A protein surface that mixes charged side chains, greasy patches and exposed backbone poses an awkward problem: a binder must push water aside while compensating the polar groups it buries. Our target, a bacterial HTH arsR-type domain-containing protein, offers such a surface, and we compare a series of antibody Fv variants against it. All structures and binding outcomes here come from computation, not measurement.

Target: MENYLSARFNALGDATRLAVVERLSGGSQTVSDLAKAHPMVLSAFTKHLGILERAGLITTEKVGRVRICHLNHAAMADLEGWLTDRQALWNRRLHRLERLIQSEKDDLP

Starting Fv: VH: QVQLVQSGAEVKKPGASVKVSCKGSGYNIASYRMHWVRQAPGQRLEWIGEIYAGSDYTKYNQKFKGRVTLTVDISASTAYMELSSLRSEDTAVYYCARLLLDYGDEHAPDIWGQGTLVTVSS VL: DVVMTQSPLSLPVTPGEPASISCRSSQSLLFSDGDSYLNWYLQKPGQSPQLLIYGASNRASGVPDRFSGSGSGTDFTLKISRVEAEDVGVYYCMQGLLAPITFGQGTKVEIK

Co-folded model of the target and the binder:
């Protein structure tokens, strides 16, 4: 497993950070708009954004007087791809097991 | 040196409004969060809200919903707290306090103003 | 709202003796990185609150080392190893994690 992958899943393993990523999937948002939607004080909320940014799941930029958060779509695609690959692997294993079970039945008198 | 200097004591009648100023010096007010806290005589401290001057961010204690407005004049390095529809229960010392803006581990305001006594009496 | 409960509410002390104040929160103050958003303030008579301890155990700048904080999650303690006359006042715990920020009832420390 890649270090980036583990760090990214760890960063998503929090209800606040997961909710932020879900909101950013619908489009970029200012730090202020994101923070208003959560019950914590701004200092605690921005700590969550820092964790997401260090994991590479979001980027931020300053545009005039506001800071805008963007979802890192490439990072999300990497996570999606890993999950899809694991699902495909398990489906192939289940198919082999099904064939083995069927061959045991066919061998019975 | 970092200082927060607040406006002087005020006496108000019920139903009036009050606007307390908090002038910061020795730092860039746009780089810090400003909190407002009050303390009624003999009571615990009570949070009013927070404002970040670097954006359009405010958050208010729902207890004061609709009655409190926090603003910052960056060019004057001054924060303001306005409380409307005053009641006798609003008699308290009002404090401004700053908190560092960063992705850091700042947990609590480190610099407090001297306090502003607001007395609401009929 | 997170309810902060201090004990005792009144603490008469003899100078040179240790003192201990407890604070309990109705919800965990633990951030996902293990950091606790519990802070201690001292309000001396006629003064603004002054920060003593942040993050449960870190002394603020200029605070003497006779002050120490401990605890995590919901149970926290402030200790003064040897109380001095200048330590009189009301001590508050404060949680800085969830809005609204809430404070304990206060513990009045006074010389007996």
């Amino acid at each position: 497993m890649e270090n980036y992958l583990s760090a990214r899943f760890n960063a998503l393993g929090d209800a606040t950070r997961l909710a932020v990523v879900e909101r950013l999937s619908g489009g970029s948002q200012t730090v202020s708009d994101l923070a208003k939607a959560h019950p914590m004080v701004l200092s605690a909320f921005t700590k969550h954004l820092g964790i997401l940014e260090r994991a590479g799941l979001i980027t931020t930029e300053k545009v005039g007087r506001v800071r805008i958060c963007h979802l890192n779509h490439a990072a999300m695609a990497d996570l999606e791809g890993w999950l899809t690959d694991r699902q495909a692997l398990w489906n192939r294993r289940l198919h082999r097991l099904e064939r083995l079970i069927q061959s045991e039945k066919d061998d019975l008198p | 040196q970092v200082q927060l200097v607040q406006s002087g004591a005020e006496v108000k009648k019920p139903g009036a409004s009050v606007k307390v100023s908090c002038k910061g010096s020795g730092y860039n007010i746009a780089s810090y969060r400003m909190h407002w806290v009050r303390q009624a005589p003999g009571q615990r401290l009570e949070w009013i809200g927070e404002i970040y001057a670097g954006s359009d961010y405010t958050k208010y204690n729902q207890k004061f919903k609709g009655r409190v407005t926090l603003t910052v004049d960056i060019s004057a390095s001054t924060a303001y707290m306005e409380l409307s529809s005053l009641r006798s229960e609003d008699t308290a010392v009002y404090y401004c306090a700053r908190l560092l803006l960063d992705y850091g581990d700042e947990h609590a305001p480190d610099i407090w103003g001297q306090g502003t006594l607001v007395t609401v009496s009929s | 709202d997170v309810v902060m409960t201090q004990s005792p509410l009144s603490l008469p002390v003899t100078p040179g003796e240790p003192a201990s104040i407890s604070c309990r929160s109705s919800q965990s103050l633990l951030f996902s990185d293990g950091d606790s958003y519990l802070n201690w303030y001292l309000q001396k008579p006629g003064q603004s609150p002054q920060l003593l301890i942040y993050g449960a155990s870190n002394r603020a700048s200029g605070v003497p080392d006779r002050f120490s904080g401990s605890g995590s999650g919901t149970d926290f303690t402030l200790k003064i190893s040897r109380v001095e006359a200048e330590d009189v006042g009301v001590y508050y715990c404060m949680q800085g994690l969830l809005a609204p920020i809430t404070f304990g009832q206060g513990t009045k420390v006074e010389i007996k």

The prefixes H: and L: mark the antibody's heavy and light chains, and residues without a prefix belong to the target. Numbering runs sequentially along each chain.

Round 1 tries H:Lys59→Tyr in CDR-H2, and the modelled interaction gets weaker. The lysine donates hydrogen bonds to the backbone of Ala35, His38 and Met40, where a helix gives way to a loop. The variant cannot be placed reliably, but a stiff tyrosine is probably a poor substitute for a flexible amine among those carbonyls.

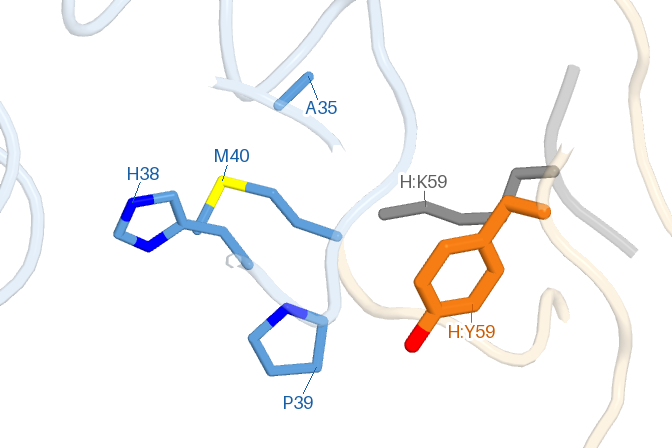
H:Lys59→Tyr beside Ala35, His38 and Met40, with the old side chain gray, the new one orange and target residues blue. Only one of the repeated predictions is pictured each time, with dashes for its possible hydrogen bonds; some don't hold up in repeat predictions, and the text doesn't count them.

With H:Tyr57→Phe in round 2, the modelled interaction stays about the same, so tyrosine remains. This CDR-H2 ring lies against Ser32, Ala35, Lys36 and Leu42. Phenylalanine gives up only the Lys36 contact, suggesting that the ring matters more than its hydroxyl.

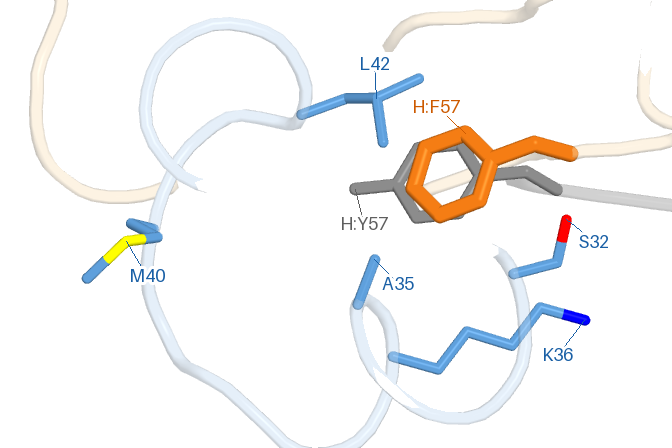
H:Tyr57→Phe with Ser32, Ala35, Lys36 and Leu42.

Round 3 brings L:Ala99→Ser in CDR-L3, which weakens the modelled interaction. The alanine makes a backbone-to-backbone hydrogen bond with Pro39. Serine could in principle do likewise, and with its position uncertain, the contacts leave the loss unexplained.

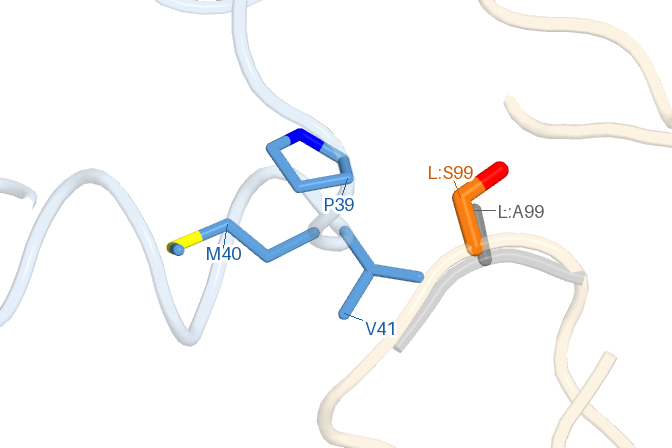
L:Ala99→Ser next to Pro39, Met40 and Val41.

In round 4, H:Asp105→Phe gives a weaker modelled interaction. The aspartate, in CDR-H3, forms a salt bridge with Lys47. No dependable structure emerges for the variant, but an uncharged ring cannot replace that pairing, which is a likely cause.

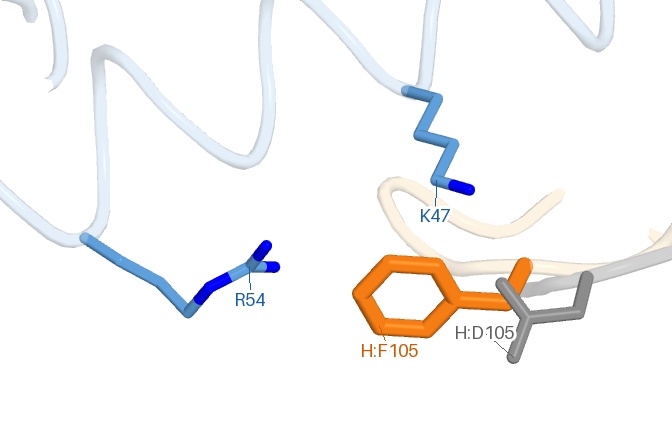
H:Asp105→Phe near Lys47 and Arg54.

Round 5 tests H:Tyr57→Ile, and the modelled interaction weakens. Where the isoleucine settles is unclear. Since phenylalanine is tolerated, the surface from Ser32 to Leu42 seems to need more than hydrophobicity, perhaps a broad, flat ring.

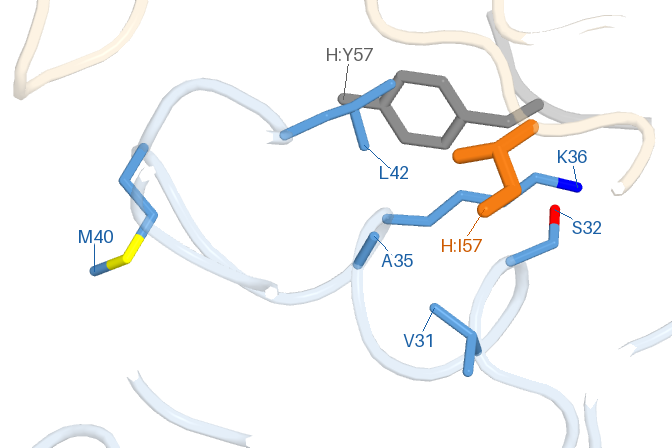
H:Tyr57→Ile among Ser32, Ala35, Lys36 and Leu42.

Round 6 makes L:Phe31→Asp in CDR-L1, and the modelled interaction gets stronger. The phenylalanine rests against Lys47, His48 and Ile51, whereas aspartate forms a salt bridge with Lys47. Matching the lysine's charge appears to be worth more than covering this stretch of helix.

Other contacts shift too. L:Ser32 moves its hydrogen bond from Arg17 to Asp14, H:Tyr103 meets Arg67, L:Leu98 leaves Met40, and L:Asp33 comes close to the like-charged Asp14. This variant becomes the best design so far and the base for further mutations.

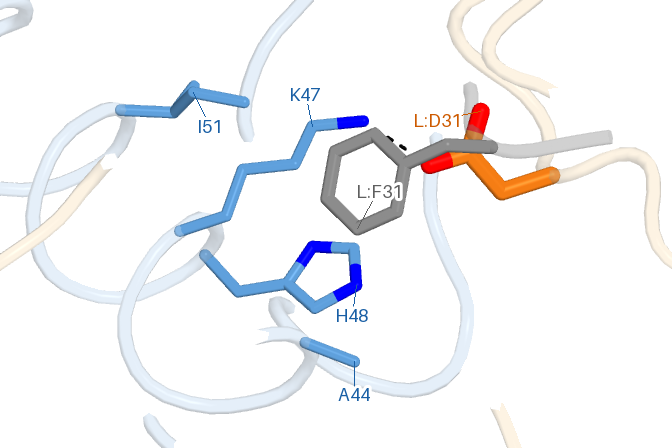
L:Phe31→Asp facing Lys47, His48 and Ile51.

H:Glu106→Gln, in round 7, leaves the modelled interaction essentially unchanged and is not kept. The CDR-H3 glutamate only grazes Ser43, and glutamine finds no lasting partner, so there seems little at stake. H:Tyr103 loses its contact with Arg67 at no evident cost.

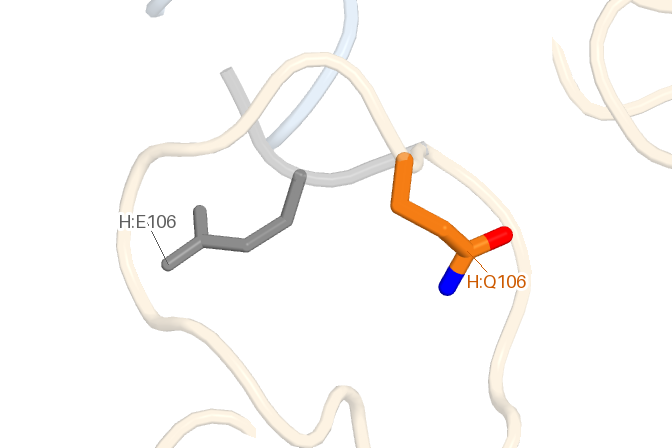
H:Glu106→Gln, with no target residue near enough to draw.

In round 8, L:Ala99→Gly makes the modelled interaction weaker, although the backbone bond to Pro39 survives. The differences appear in CDR-H2: H:Asp56 and H:Tyr57 lose hold of Lys36, H:Asp56 moves away from the target's Asp33, and H:Gly54 gains a backbone bond to Val66. Glycine's flexibility may let the whole Fv sit differently.

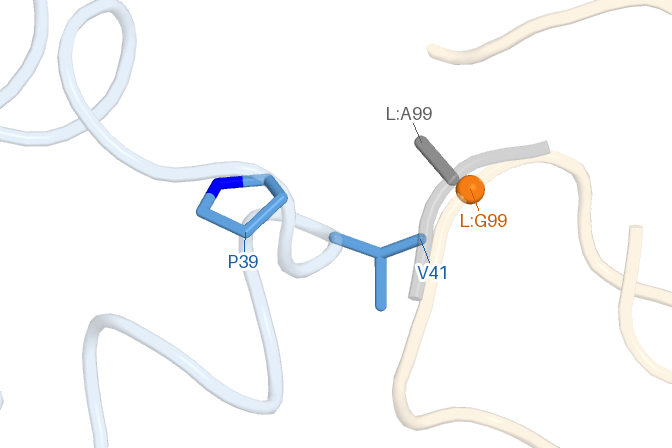
L:Ala99→Gly beside Pro39 and Val41.

Round 9 combines H:Tyr52→Leu, H:Glu106→Gln and L:Tyr37→Ile, and the modelled interaction gets much weaker. The tyrosines normally lean on Leu42 and Ala44 respectively, while the variant has no clear binding arrangement. Because the glutamine is neutral alone, suspicion falls on the lost rings, though neither can be singled out.

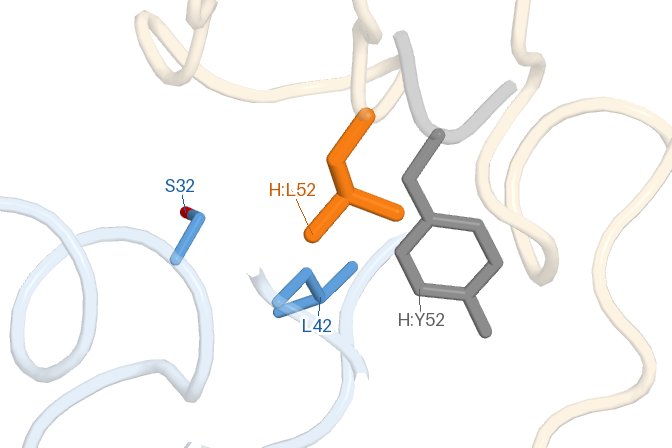
H:Tyr52→Leu with Ser32 and Leu42.

Together, H:Lys59→Tyr, L:Asp33→Thr and L:Tyr37→Trp weaken the modelled interaction sharply in round 10. The first is already unfavorable alone. The second removes a carboxylate that pairs with Arg17 and Lys47, albeit near Asp14, and the third enlarges the ring that touches Ala44. All could contribute, but the new geometry is too uncertain to say how.

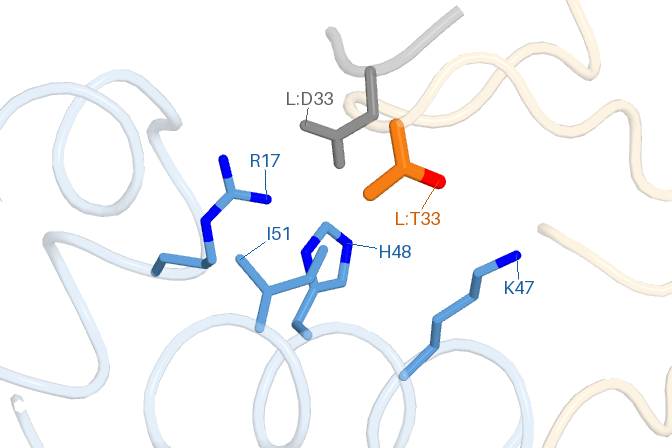
L:Asp33→Thr near Arg17, Lys47, His48 and Ile51.

Round 11 tries H:Tyr103→Phe in CDR-H3, and the modelled interaction holds steady. Both rings contact Thr46 and Arg67, and phenylalanine also reaches Leu49, while H:Asp56 parts from the target's Asp33. The hydroxyl looks dispensable, but with no clear gain the tyrosine stays.

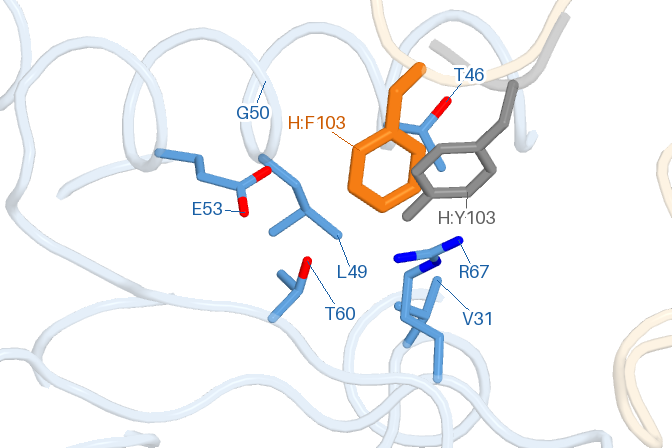
H:Tyr103→Phe among Thr46, Leu49 and Arg67.

In round 12, H:Glu50→Thr, H:Ser55→Thr and L:Gly96→Pro produce a far weaker modelled interaction. Beforehand, the glutamate hydrogen-bonds to the Leu42 backbone, the serine bonds to Ser32, and the glycine brushes Val41 and Ala44. The variant's placement is unresolved. Threonine may be too short to replace glutamate, or proline may distort CDR-L3, but the effects cannot be separated.

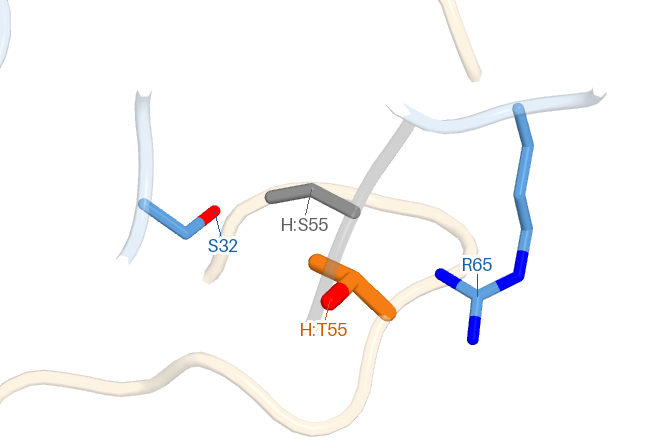
H:Ser55→Thr near Ser32 and Arg65, with the variant laid onto the earlier design's pose.

Round 13 tests L:Ala99→His, and the modelled interaction becomes much weaker. There is no trustworthy structure to show whether the Pro39 bond persists. With serine, glycine and histidine all behind alanine, this position plausibly needs a small nonpolar side chain that also restrains the backbone.

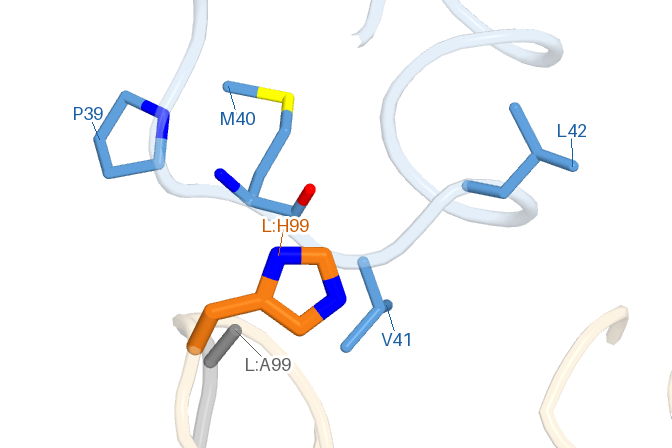
L:Ala99→His beside Pro39, Met40, Val41 and Leu42.

H:Tyr57→His, H:Tyr103→Ile and L:Asp31→Tyr arrive together in round 14 and greatly weaken the modelled interaction. They alter the ring against Ala35 and Leu42, remove the ring against Thr46 and Arg67, and take a charged partner from Lys47. Any of these might matter, and the replacements cannot be located with confidence.

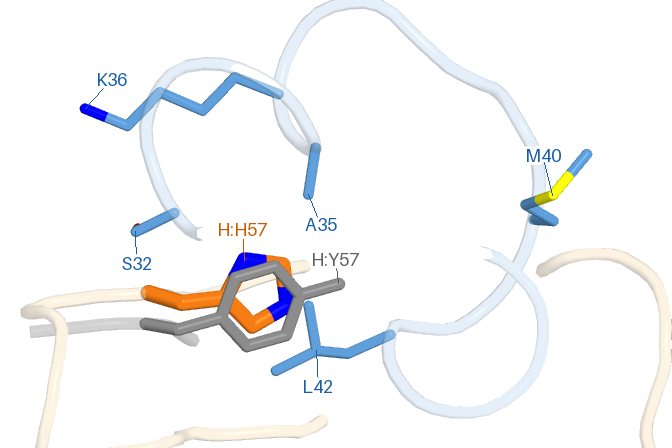
H:Tyr57→His with Ser32, Ala35, Lys36 and Leu42.

Round 15 tries H:Ser55→Leu in CDR-H2, and the modelled interaction gets much stronger. Serine's hydrogen bond to Ser32 gives way to leucine nestling against Val31, Leu42 and Arg67. Burying nonpolar surface probably pays better than a hydrogen bond that water could also supply.

Meanwhile, H:Asp56 bonds to Ser32 through its backbone, loses its Lys36 salt bridge and moves clear of the target's Asp33. L:Leu98 regains Met40, and H:Tyr103 leaves Thr46. The leucine joins L:Asp31 in the best design so far.

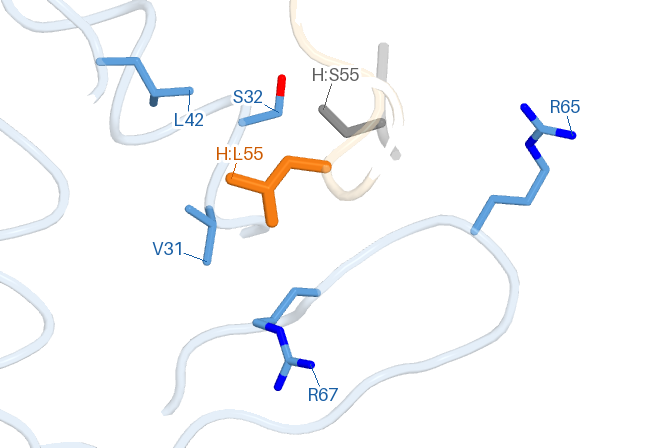
H:Ser55→Leu among Val31, Ser32, Leu42 and Arg67.

With H:Arg33→Pro, H:Leu100→Pro and H:Pro109→Gly in round 16, the modelled interaction strengthens, and all three are kept. The CDR-H1 arginine lies against Leu42 and Ser43 and hydrogen-bonds to Thr46, whereas proline merely skims Leu42. Neither CDR-H3 position steadily touches the target before or after, and H:Leu55 loses its Leu42 contact. The contacts do not explain the gain. Altered loop shape might, but no single mutation can take the credit.

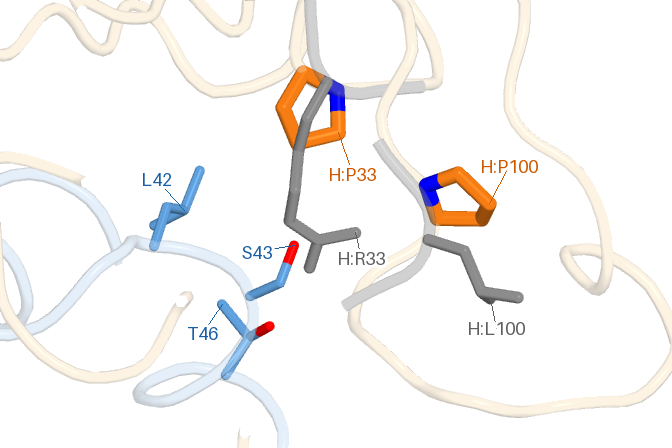
H:Arg33→Pro and H:Leu100→Pro, shown with Leu42, Ser43 and Thr46.

The best design overall carries L:Phe31→Asp, H:Ser55→Leu, H:Arg33→Pro, H:Leu100→Pro and H:Pro109→Gly. Its interface is confidently predicted, and its modelled interaction is much stronger than that of the starting Fv.

Final Fv: VH: QVQLVQSGAEVKKPGASVKVSCKGSGYNIASYPMHWVRQAPGQRLEWIGEIYAGLDYTKYNQKFKGRVTLTVDISASTAYMELSSLRSEDTAVYYCARLPLDYGDEHAGDIWGQGTLVTVSS VL: DVVMTQSPLSLPVTPGEPASISCRSSQSLLDSDGDSYLNWYLQKPGQSPQLLIYGASNRASGVPDRFSGSGSGTDFTLKISRVEAEDVGVYYCMQGLLAPITFGQGTKVEIK

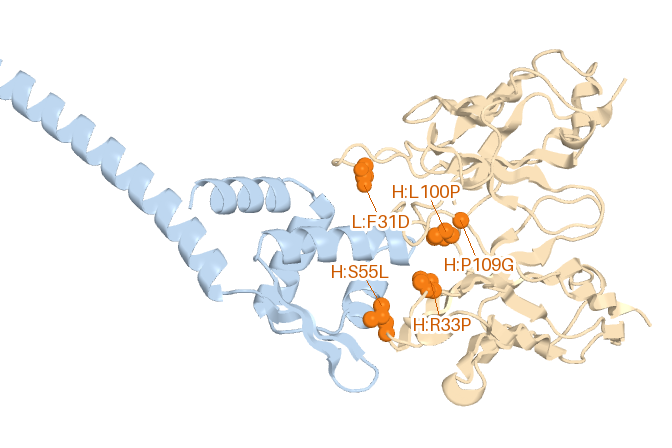
The final complex, with the target pale blue, the binder pale orange and side chains that differ from the start as orange spheres.

What does this target want from a binder? Around Lys47 and Arg17, the predictions favor negative charge. L:Asp31, L:Asp33 and L:Asp35 pair with the lysine, and L:Asp33 also reaches the arginine. Around Val31, Ala35 and Leu42, they favor nonpolar packing: leucine at H:55, tyrosine or phenylalanine at H:57, and probably the ring of H:Tyr52.

Along the stretch from His38 to Leu42, they favor partners for the backbone. H:Lys59 and H:Glu50 supply long, polar side chains, L:Leu97 and L:Ala99 bond through their own backbones, and L:Leu98 and L:Ile101 cover the loop's nonpolar residues.

The predictions argue against putting aromatic rings in place of the charges at H:59, H:105 or L:31, trading the ring at H:57 for isoleucine, and making L:Ala99 larger, more polar or more flexible.